# Substitutions in an antibody Fv against an HMA domain

The target, an HMA domain-containing protein from Pseudomonadota: MSAATVHTFQVEGMTCQHCVKAVTEAVKAVDASAEVKVQLSSGVVQVTSAQSDDALIIAIAEAGYGAGLA

The starting antibody Fv: VH: QVQLVQSGAEVKKPGASVKVSCKASGYTFTLIPIHWVRQAPGQGLEWMGRIRPSVGATKYAPRLQDRVTMTRDTSTSTVYMELSSLRSEDTAVYYCARIELSGLWSTLSLAYWGQGTTVTVSS VL: DVVMTQSPLSLPVTLGQPASISCKSSQSVLNGYTTNNLNWFQQRPGQSPRRLIYKASTRASGVPDRFSGSGSGTDFTLKISRVEAEDVGVYYCMQSYEYPLTFGQGTRLEIK

Here is the predicted structure of the unmutated complex.
Amino acid sequence: MSAATVHTFQVEGMTCQHCVKAVTEAVKAVDASAEVKVQLSSGVVQVTSAQSDDALIIAIAEAGYGAGLA
Amino acid sequence: QVQLVQSGAEVKKPGASVKVSCKASGYTFTLIPIHWVRQAPGQGLEWMGRIRPSVGATKYAPRLQDRVTMTRDTSTSTVYMELSSLRSEDTAVYYCARIELSGLWSTLSLAYWGQGTTVTVSS
Amino acid sequence: DVVMTQSPLSLPVTLGQPASISCKSSQSVLNGYTTNNLNWFQQRPGQSPRRLIYKASTRASGVPDRFSGSGSGTDFTLKISRVEAEDVGVYYCMQSYEYPLTFGQGTRLEIK
Repeated sequence: MSAATVHTFQVEGMTCQHCVKAVTEAVKAVDASAEVKVQLSSGVVQVTSAQSDDALIIAIAEAGYGAGLA
Repeated sequence: QVQLVQSGAEVKKPGASVKVSCKASGYTFTLIPIHWVRQAPGQGLEWMGRIRPSVGATKYAPRLQDRVTMTRDTSTSTVYMELSSLRSEDTAVYYCARIELSGLWSTLSLAYWGQGTTVTVSS
Repeated sequence: DVVMTQSPLSLPVTLGQPASISCKSSQSVLNGYTTNNLNWFQQRPGQSPRRLIYKASTRASGVPDRFSGSGSGTDFTLKISRVEAEDVGVYYCMQSYEYPLTFGQGTRLEIK
């Protein structure tokens, strides 16, 4: 198993508390042990997870928030 | 190159089931959800559901959830859509579709589509 | 479910003239007040659907710049600045804001 690393993403639509909850739930659906930290002012999302960048980006996109590396 | 290649046309009687396959190539199969969309003759598009191939987790359209089952076989990079208790209204072209992942950027939008599988339900 | 309503359902257009298709959603498809989860697809006769526009206004790769999308929240428009013969087909909007994903009824574009 890969060690957890910190991933930093730019996420569209990160402007409210509901958005933070939705993105956090989406990440935890693919990695329940992930830690998610959101900077609302910038839309930057930091995820601590052993999952790949691609897997995490897809998870966030499926929640309706476009996502990619910051 | 991303390809989604579907199984061939099917003719079924009412009350039967049909299982349509969608074989994916050109990307990491387990990474990206596959969606299913159908189109009755002369009609619009109806989303049926999607499957995450990594763990087999599914979401189904509420209208179909009692009759549709989606599965996958990771060893063959193939997803399956099975629709049971077929009715004449289920006559349609069935498409599988996938979102685009480009330059490590993604959004929920169906960028790649299979060629379609015609299913005809007639007595 | 989010209901997507297109108008017109039939759109005859003279070659070289502009065309405009409306799509309205029964509720807002705007995430976080910045991202509209609205997609446009083209289906040419006998073909699978092809993505044209996502996020309401972003053209997909390989789509000619005569196609443009606009709108926000509940009201969206697809425009073709100069219709060409290859544009014949049916156009669908789709919301990707929440499951189930839902499509408009389609707009059939024909050359008159």

Binder residues carry H: (heavy chain) or L: (light chain), and target residues have no prefix. Numbering is sequential along each chain.

The heavy chain covers a helix bearing Asp54, Ile58 and Glu62, and its CDR-H3 loop lies along the strand from Ala67 to Leu69. The light chain meets Glu12 and the loops around Gly13 and Gly64. All structures and outcomes here are computed rather than measured, and real binding may differ.

## H:Leu108→Val / L:Gly32→Pro / L:Thr34→Val

H:Leu108 rests against Glu62, while in CDR-L1, L:Gly32 and L:Thr34 hydrogen-bond to Thr15 and Gly13. This variant is predicted to bind far worse than the start. It has no reliable placement on the target, perhaps because proline distorts CDR-L1.

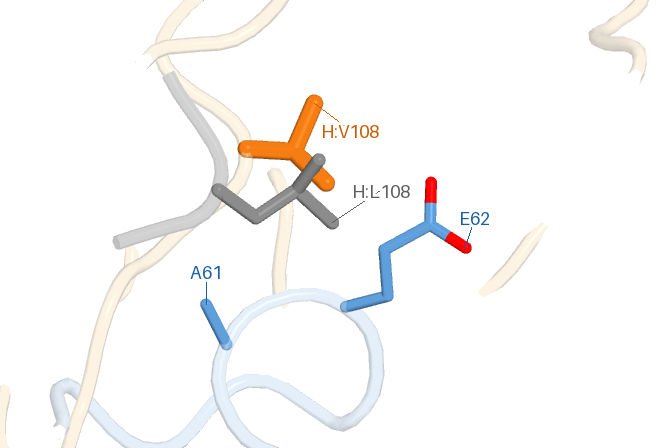
H:Leu108→Val overlaid on the earlier pose near Ala61 and Glu62, with the old side chain gray, the new orange and target residues blue. These views use one predicted model apiece and draw its polar contacts as dashes; the description keeps to bonds found in a majority of the models.

## H:Trp105→Val / L:Asn31→Lys

H:Trp105 covers Glu12 and Gly66 through Gly68, and L:Asn31 hydrogen-bonds to the Gly64 backbone and touches Tyr65. The calculation disfavors the pair and leaves its pose uncertain. Valine probably cannot cover the flat patch that suits an indole ring.

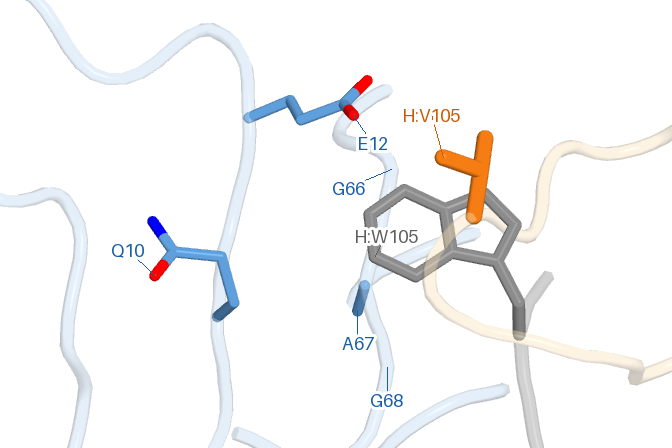
H:Trp105→Val beside Glu12, Gly66 and Gly68.

## H:Ser106→Asn / L:Thr34→Arg / L:Asn37→Tyr

H:Ser106 pairs backbone to backbone with Ala67, while L:Thr34 and L:Asn37 bond to the backbones of Gly13 and Gly64. Together the substitutions are predicted to impair binding severely. No clear pose emerges, and the larger side chains may crowd these close approaches.

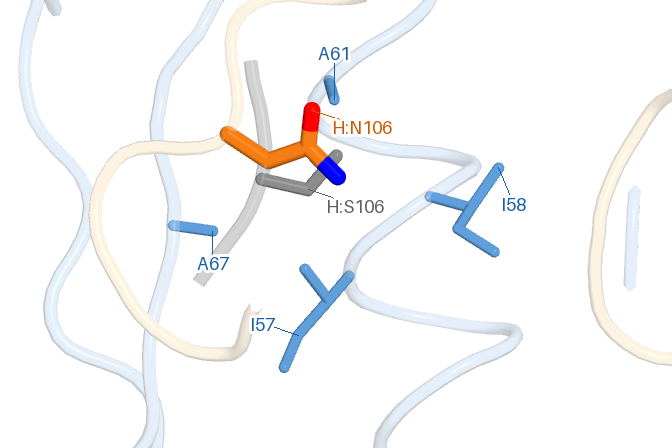
H:Ser106→Asn near Ile57, Ile58 and Ala67.

## L:Ser96→Arg / L:Tyr99→Val

In CDR-L3, L:Ser96 grazes Gly64 and L:Tyr99 grazes Glu62. Much weaker binding is predicted, with no dependable pose. Such marginal contacts do not explain the loss.

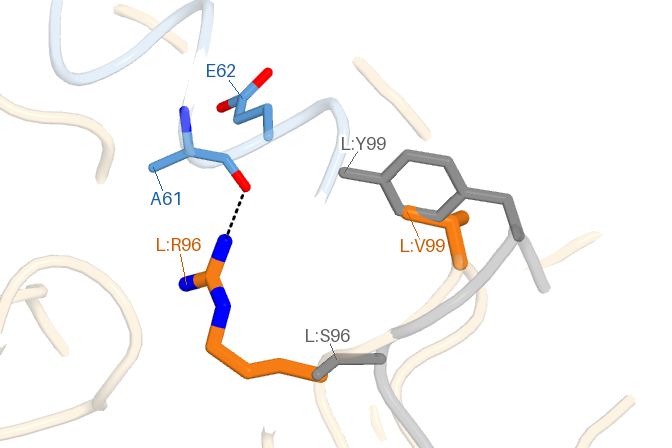
L:Ser96→Arg / L:Tyr99→Val near Ala61 and Glu62.

## H:Arg52→Ile

H:Arg52 in CDR-H2 forms a salt bridge with Glu62. This single substitution is predicted to be very harmful. The new contacts are uncertain, but a short, branched side chain probably lacks the reach of arginine, and it cannot pair with a carboxylate.

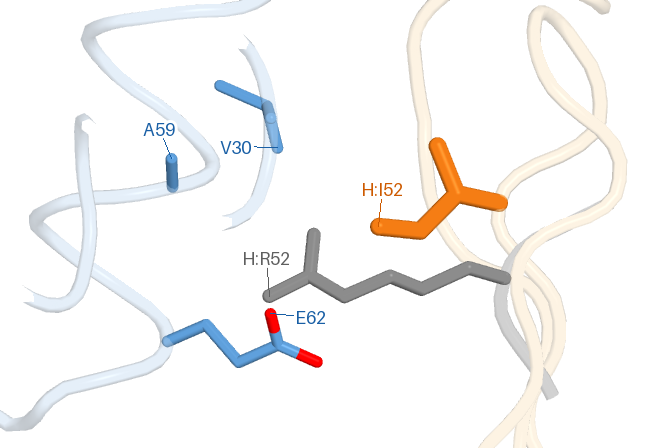
H:Arg52→Ile near Val30 and Glu62.

## H:Glu100→Ser / L:Thr34→Asp / L:Thr35→Ile

H:Glu100 has no stable target contact, L:Thr34 bonds to Gly13, and L:Thr35 lies against Glu12. The calculation strongly disfavors this variant and cannot place it reliably. Repulsion between the new aspartate and Glu12 is one possible cause.

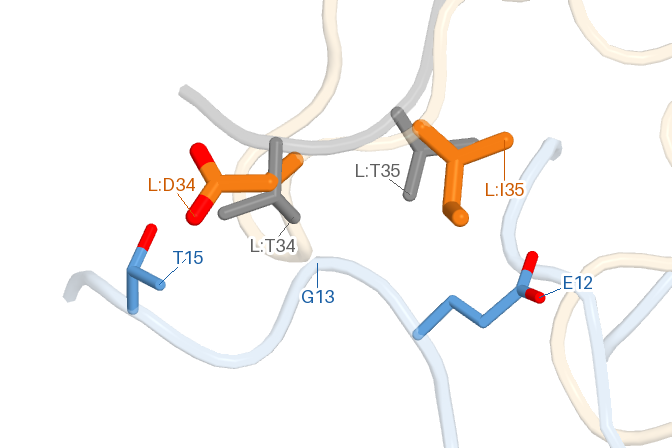
L:Thr34→Asp / L:Thr35→Ile overlaid on the earlier pose near Glu12, Gly13 and Thr15.

## H:Val55→Asn / L:Asn31→Arg

H:Val55 in CDR-H2 makes no lasting contact, while L:Asn31 meets Gly64 and Tyr65. The pair is predicted to bind much more tightly and replaces the start as the best design so far.

L:Arg31 keeps the Gly64 bond, adds one to Tyr65 and lies across Gly13, suggesting that its length bridges both loops. H:Asn55 brushes Ala29. H:Arg52 trades its salt bridge for contact with Val30, while H:His35 and H:Ile99 engage Glu62.

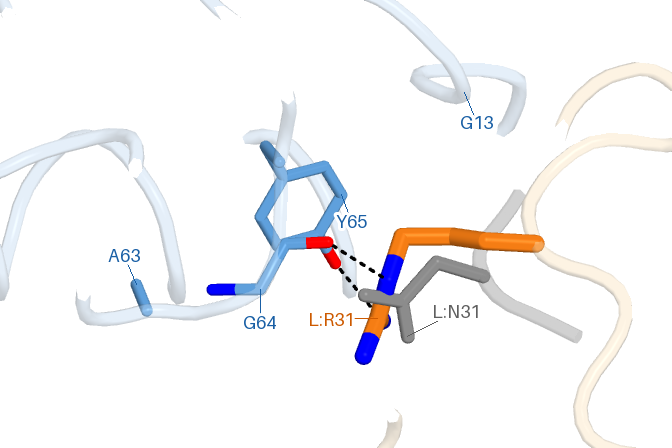
L:Asn31→Arg beside Gly13, Gly64 and Tyr65.

## L:Arg31→Phe / L:Tyr33→Asn / L:Thr34→Asn

L:Arg31 bonds to Gly64 and Tyr65, whereas L:Tyr33 and L:Thr34 only skim Thr15 and Gly13. Predicted binding is far worse than for the best design so far. The pose is unresolved, plausibly because phenylalanine cannot supply arginine's hydrogen bonds.

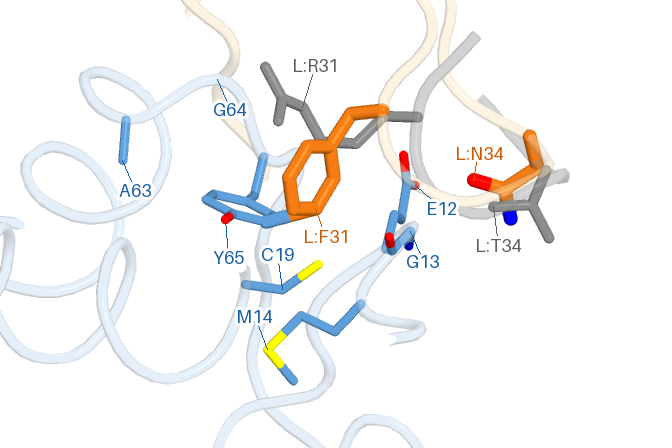
L:Arg31→Phe / L:Thr34→Asn near Gly13, Gly64 and Tyr65.

## H:Leu101→His

H:Leu101 sits against Asp54 and Ile58. Histidine is predicted to be harmless but brings no clear gain, so leucine stays. It keeps both contacts and hydrogen-bonds to Asp54, a benefit perhaps offset by H:Ile99 leaving Ile58.

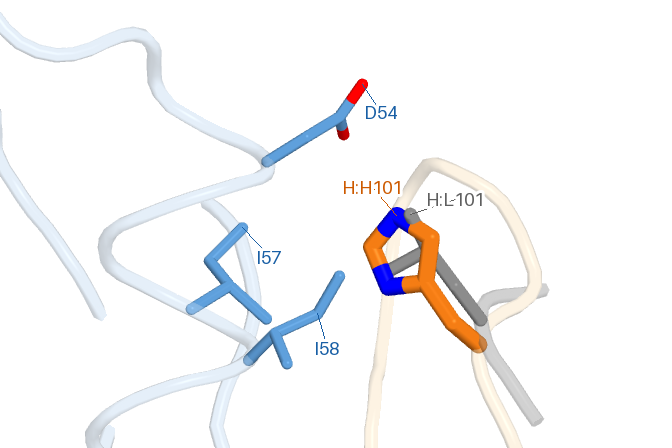
H:Leu101→His beside Asp54 and Ile58.

## H:Ile32→Leu / H:Ile99→Pro / L:Arg31→Asn

Both isoleucines touch Ile58, H:Ile99 also meets Glu62, and L:Arg31 spans Gly13, Gly64 and Tyr65. The combination is predicted to bind far more weakly and has no trustworthy pose. Proline may bend CDR-H3, compounding the loss of arginine.

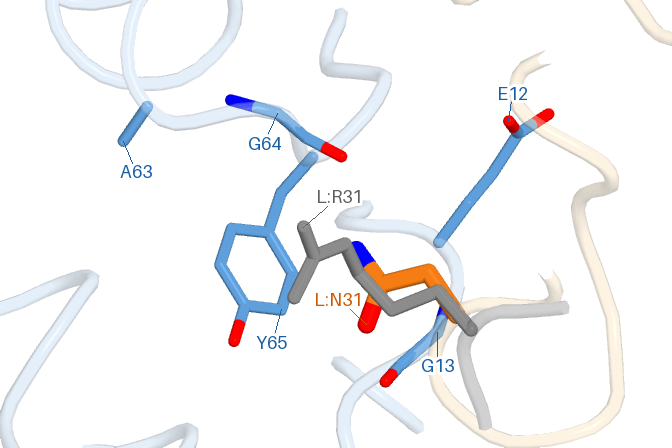
L:Arg31→Asn overlaid on the earlier pose near Gly13, Gly64 and Tyr65.

## H:His35→Ala / H:Ile99→Asn

H:His35 hydrogen-bonds to Glu62, and H:Ile99 contacts Ile58 and Glu62. Replacing both is strongly disfavored by the calculation. The geometry is uncertain, but Glu62 probably loses a polar partner along with some packing.

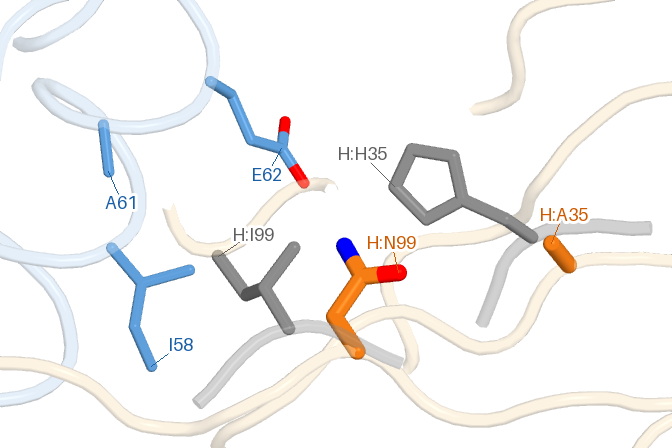
H:His35→Ala / H:Ile99→Asn near Ile58 and Glu62.

## H:Ser106→Ala

H:Ser106 holds Ala67 through a backbone hydrogen bond. Alanine is predicted to improve binding and is carried forward. The bond persists, and L:Thr35 regains contact with Glu12. A small nonpolar side chain may suit the neighboring Ile57 and Ile58 better than a hydroxyl does.

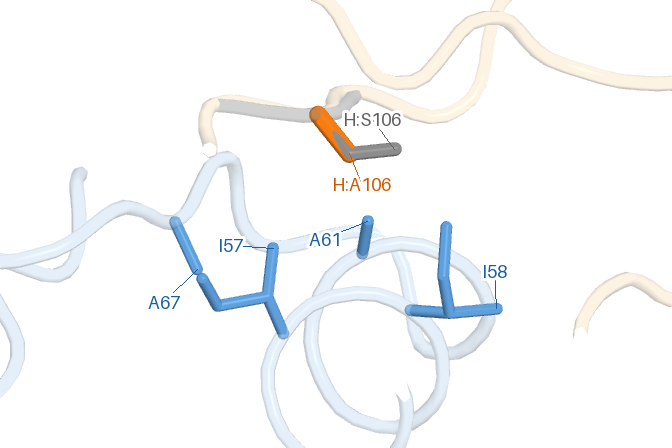
H:Ser106→Ala near Ile57, Ile58 and Ala67.

## L:Arg31→Asn

L:Arg31 touches Gly13 and bonds to Gly64 and Tyr65. With asparagine alone restored, the design is predicted to bind worse. The Gly64 bond survives, but the Gly13 contact and Tyr65 bond disappear, supporting the idea that arginine's reach matters.

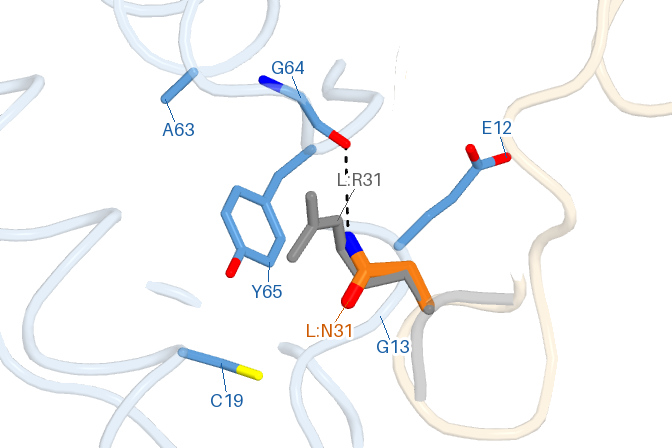
L:Arg31→Asn beside Gly13, Gly64 and Tyr65.

## H:Trp105→Met / H:Leu108→Tyr / L:Arg31→Lys

H:Trp105 spans Gln10, Glu12 and Gly66 through Gly68, H:Leu108 meets Glu62 and Gly64, and L:Arg31 bonds to Gly64 and Tyr65. This set is predicted to be very harmful.

Methionine misses Gln10 and Gly68, tyrosine lies against Ala61 and Glu62, and lysine bonds to the Ala63 backbone instead. Glu62 regains H:Arg52 but loses H:Pro33, H:His35 and H:Ile99, so the damage may have several sources.

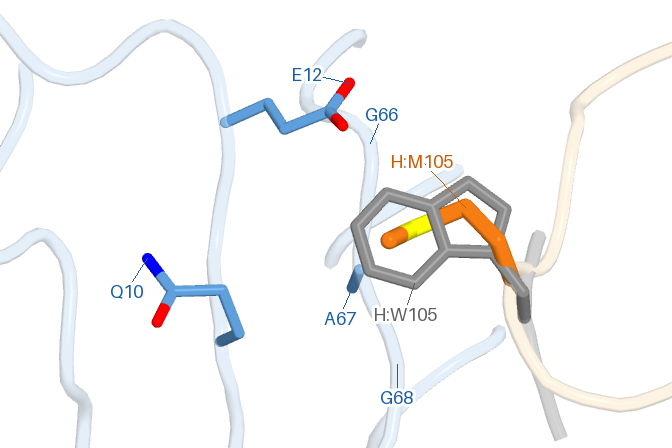
H:Trp105→Met beside Gln10, Glu12 and Gly68.

## H:Ile32→Phe / H:Leu104→Phe / H:Thr107→Tyr

H:Ile32 contacts Ile58, H:Leu104 lies against Leu69 and pairs with its backbone, and H:Thr107 grazes Ala61 and Gly66. The calculation favors this variant, making it the best design so far.

Both phenylalanines keep their predecessors' contacts, while H:Tyr107 covers Gly66 and hydrogen-bonds to Glu12. That may outweigh packing lost elsewhere on Ile58 and Glu12, though no substitution is tested alone.

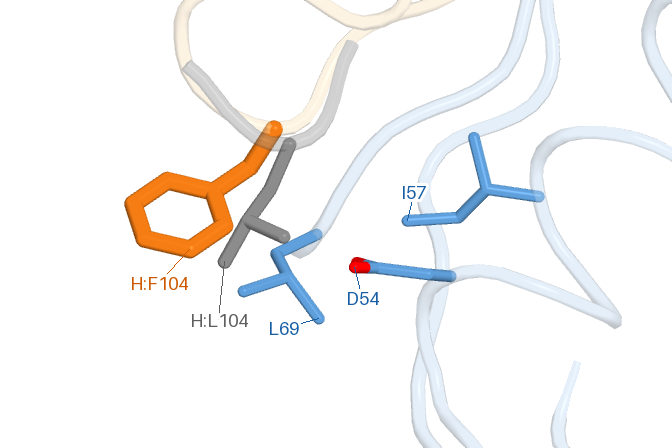
H:Leu104→Phe near Ile57 and Leu69.

## H:Phe32→Met / H:Arg52→Val

H:Phe32 rests on Ile58 and H:Arg52 on Val30. The pair is predicted to impair binding. Methionine still reaches Ile58, but valine makes no stable contact, again suggesting that length matters at H:52.

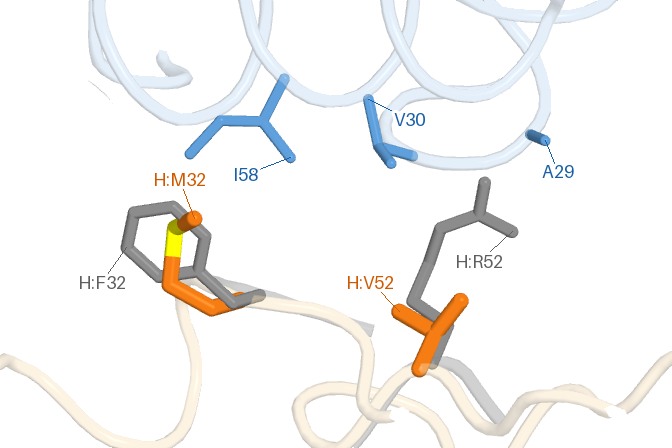
H:Phe32→Met / H:Arg52→Val near Val30 and Ile58.

## H:Pro33→Met / H:Ala106→Tyr / L:Thr34→Asn

H:Pro33 touches Glu62, H:Ala106 pairs with Ala67, and L:Thr34 skims Glu12 and Gly13. The variant is predicted to bind much more weakly. Methionine retains Glu62, and asparagine has no steady partner. Tyrosine adds contacts with Ile57 and Ile58, but H:Phe104 loses Leu69 and H:Leu101 loses Asp54, as though the bulk displaces CDR-H3.

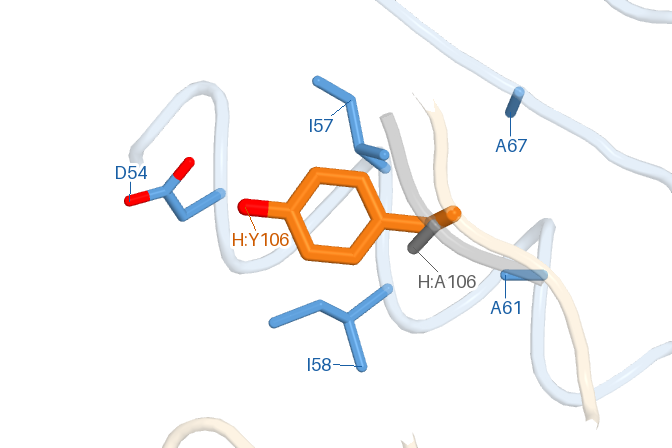
H:Ala106→Tyr beside Ile57, Ile58 and Ala67.

## H:Phe104→Tyr / L:Lys55→Glu / L:Tyr99→Val

H:Phe104 holds Leu69, L:Lys55 in CDR-L2 grazes Glu12, and L:Tyr99 now hydrogen-bonds to Glu62. Predicted binding is about unchanged, and the substitutions are not kept. H:Tyr104 preserves the Leu69 contacts, L:Glu55 puts a like charge near Glu12, and L:Val99 loses Glu62. The contacts do not explain why this is tolerated.

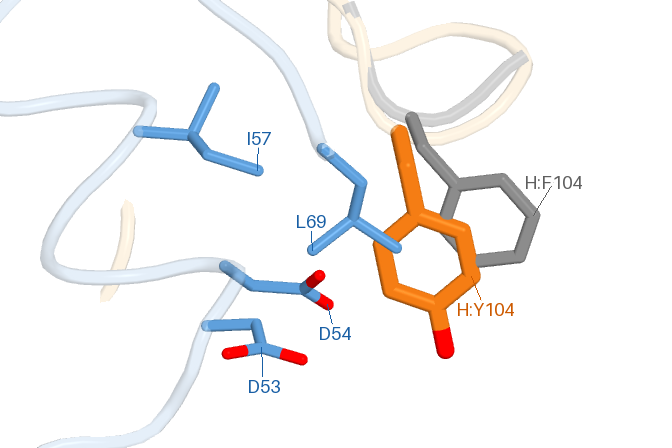
H:Phe104→Tyr near Asp54, Ile57 and Leu69.

## The resulting design

The best design overall: VH: QVQLVQSGAEVKKPGASVKVSCKASGYTFTLFPIHWVRQAPGQGLEWMGRIRPSNGATKYAPRLQDRVTMTRDTSTSTVYMELSSLRSEDTAVYYCARIELSGFWAYLSLAYWGQGTTVTVSS VL: DVVMTQSPLSLPVTLGQPASISCKSSQSVLRGYTTNNLNWFQQRPGQSPRRLIYKASTRASGVPDRFSGSGSGTDFTLKISRVEAEDVGVYYCMQSYEYPLTFGQGTRLEIK

It carries H:Ile32→Phe / H:Val55→Asn / H:Leu104→Phe / H:Ser106→Ala / H:Thr107→Tyr / L:Asn31→Arg. It is predicted to bind far better than the start, with a confidently modelled interface.

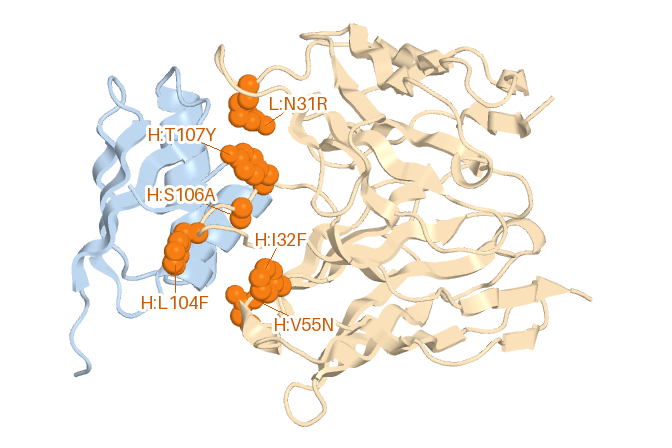
The final complex, with the target pale blue, the binder pale orange and substituted side chains as orange spheres.

## What this target wants

The predictions favor a CDR-H3 that pairs its backbone with Ala67 and Leu69, with a small alanine at H:106 among aromatic residues at H:104, H:105 and H:107. They also favor long arginines at L:31, bridging the Gly13 and Gly64 loops, and at H:52, reaching Val30. On the helix, the preferred design sets nonpolar H:Phe32 against Ile58 and surrounds Glu62 with a hydrogen bond from H:His35 and packing from H:Pro33, H:Ile99 and H:Leu108.

The calculation tolerates histidine at H:101 but disfavors shortening L:31 or H:52. On evidence from combined substitutions only, it also argues against bulk at H:106, smaller residues at H:105 and new prolines in the contact loops.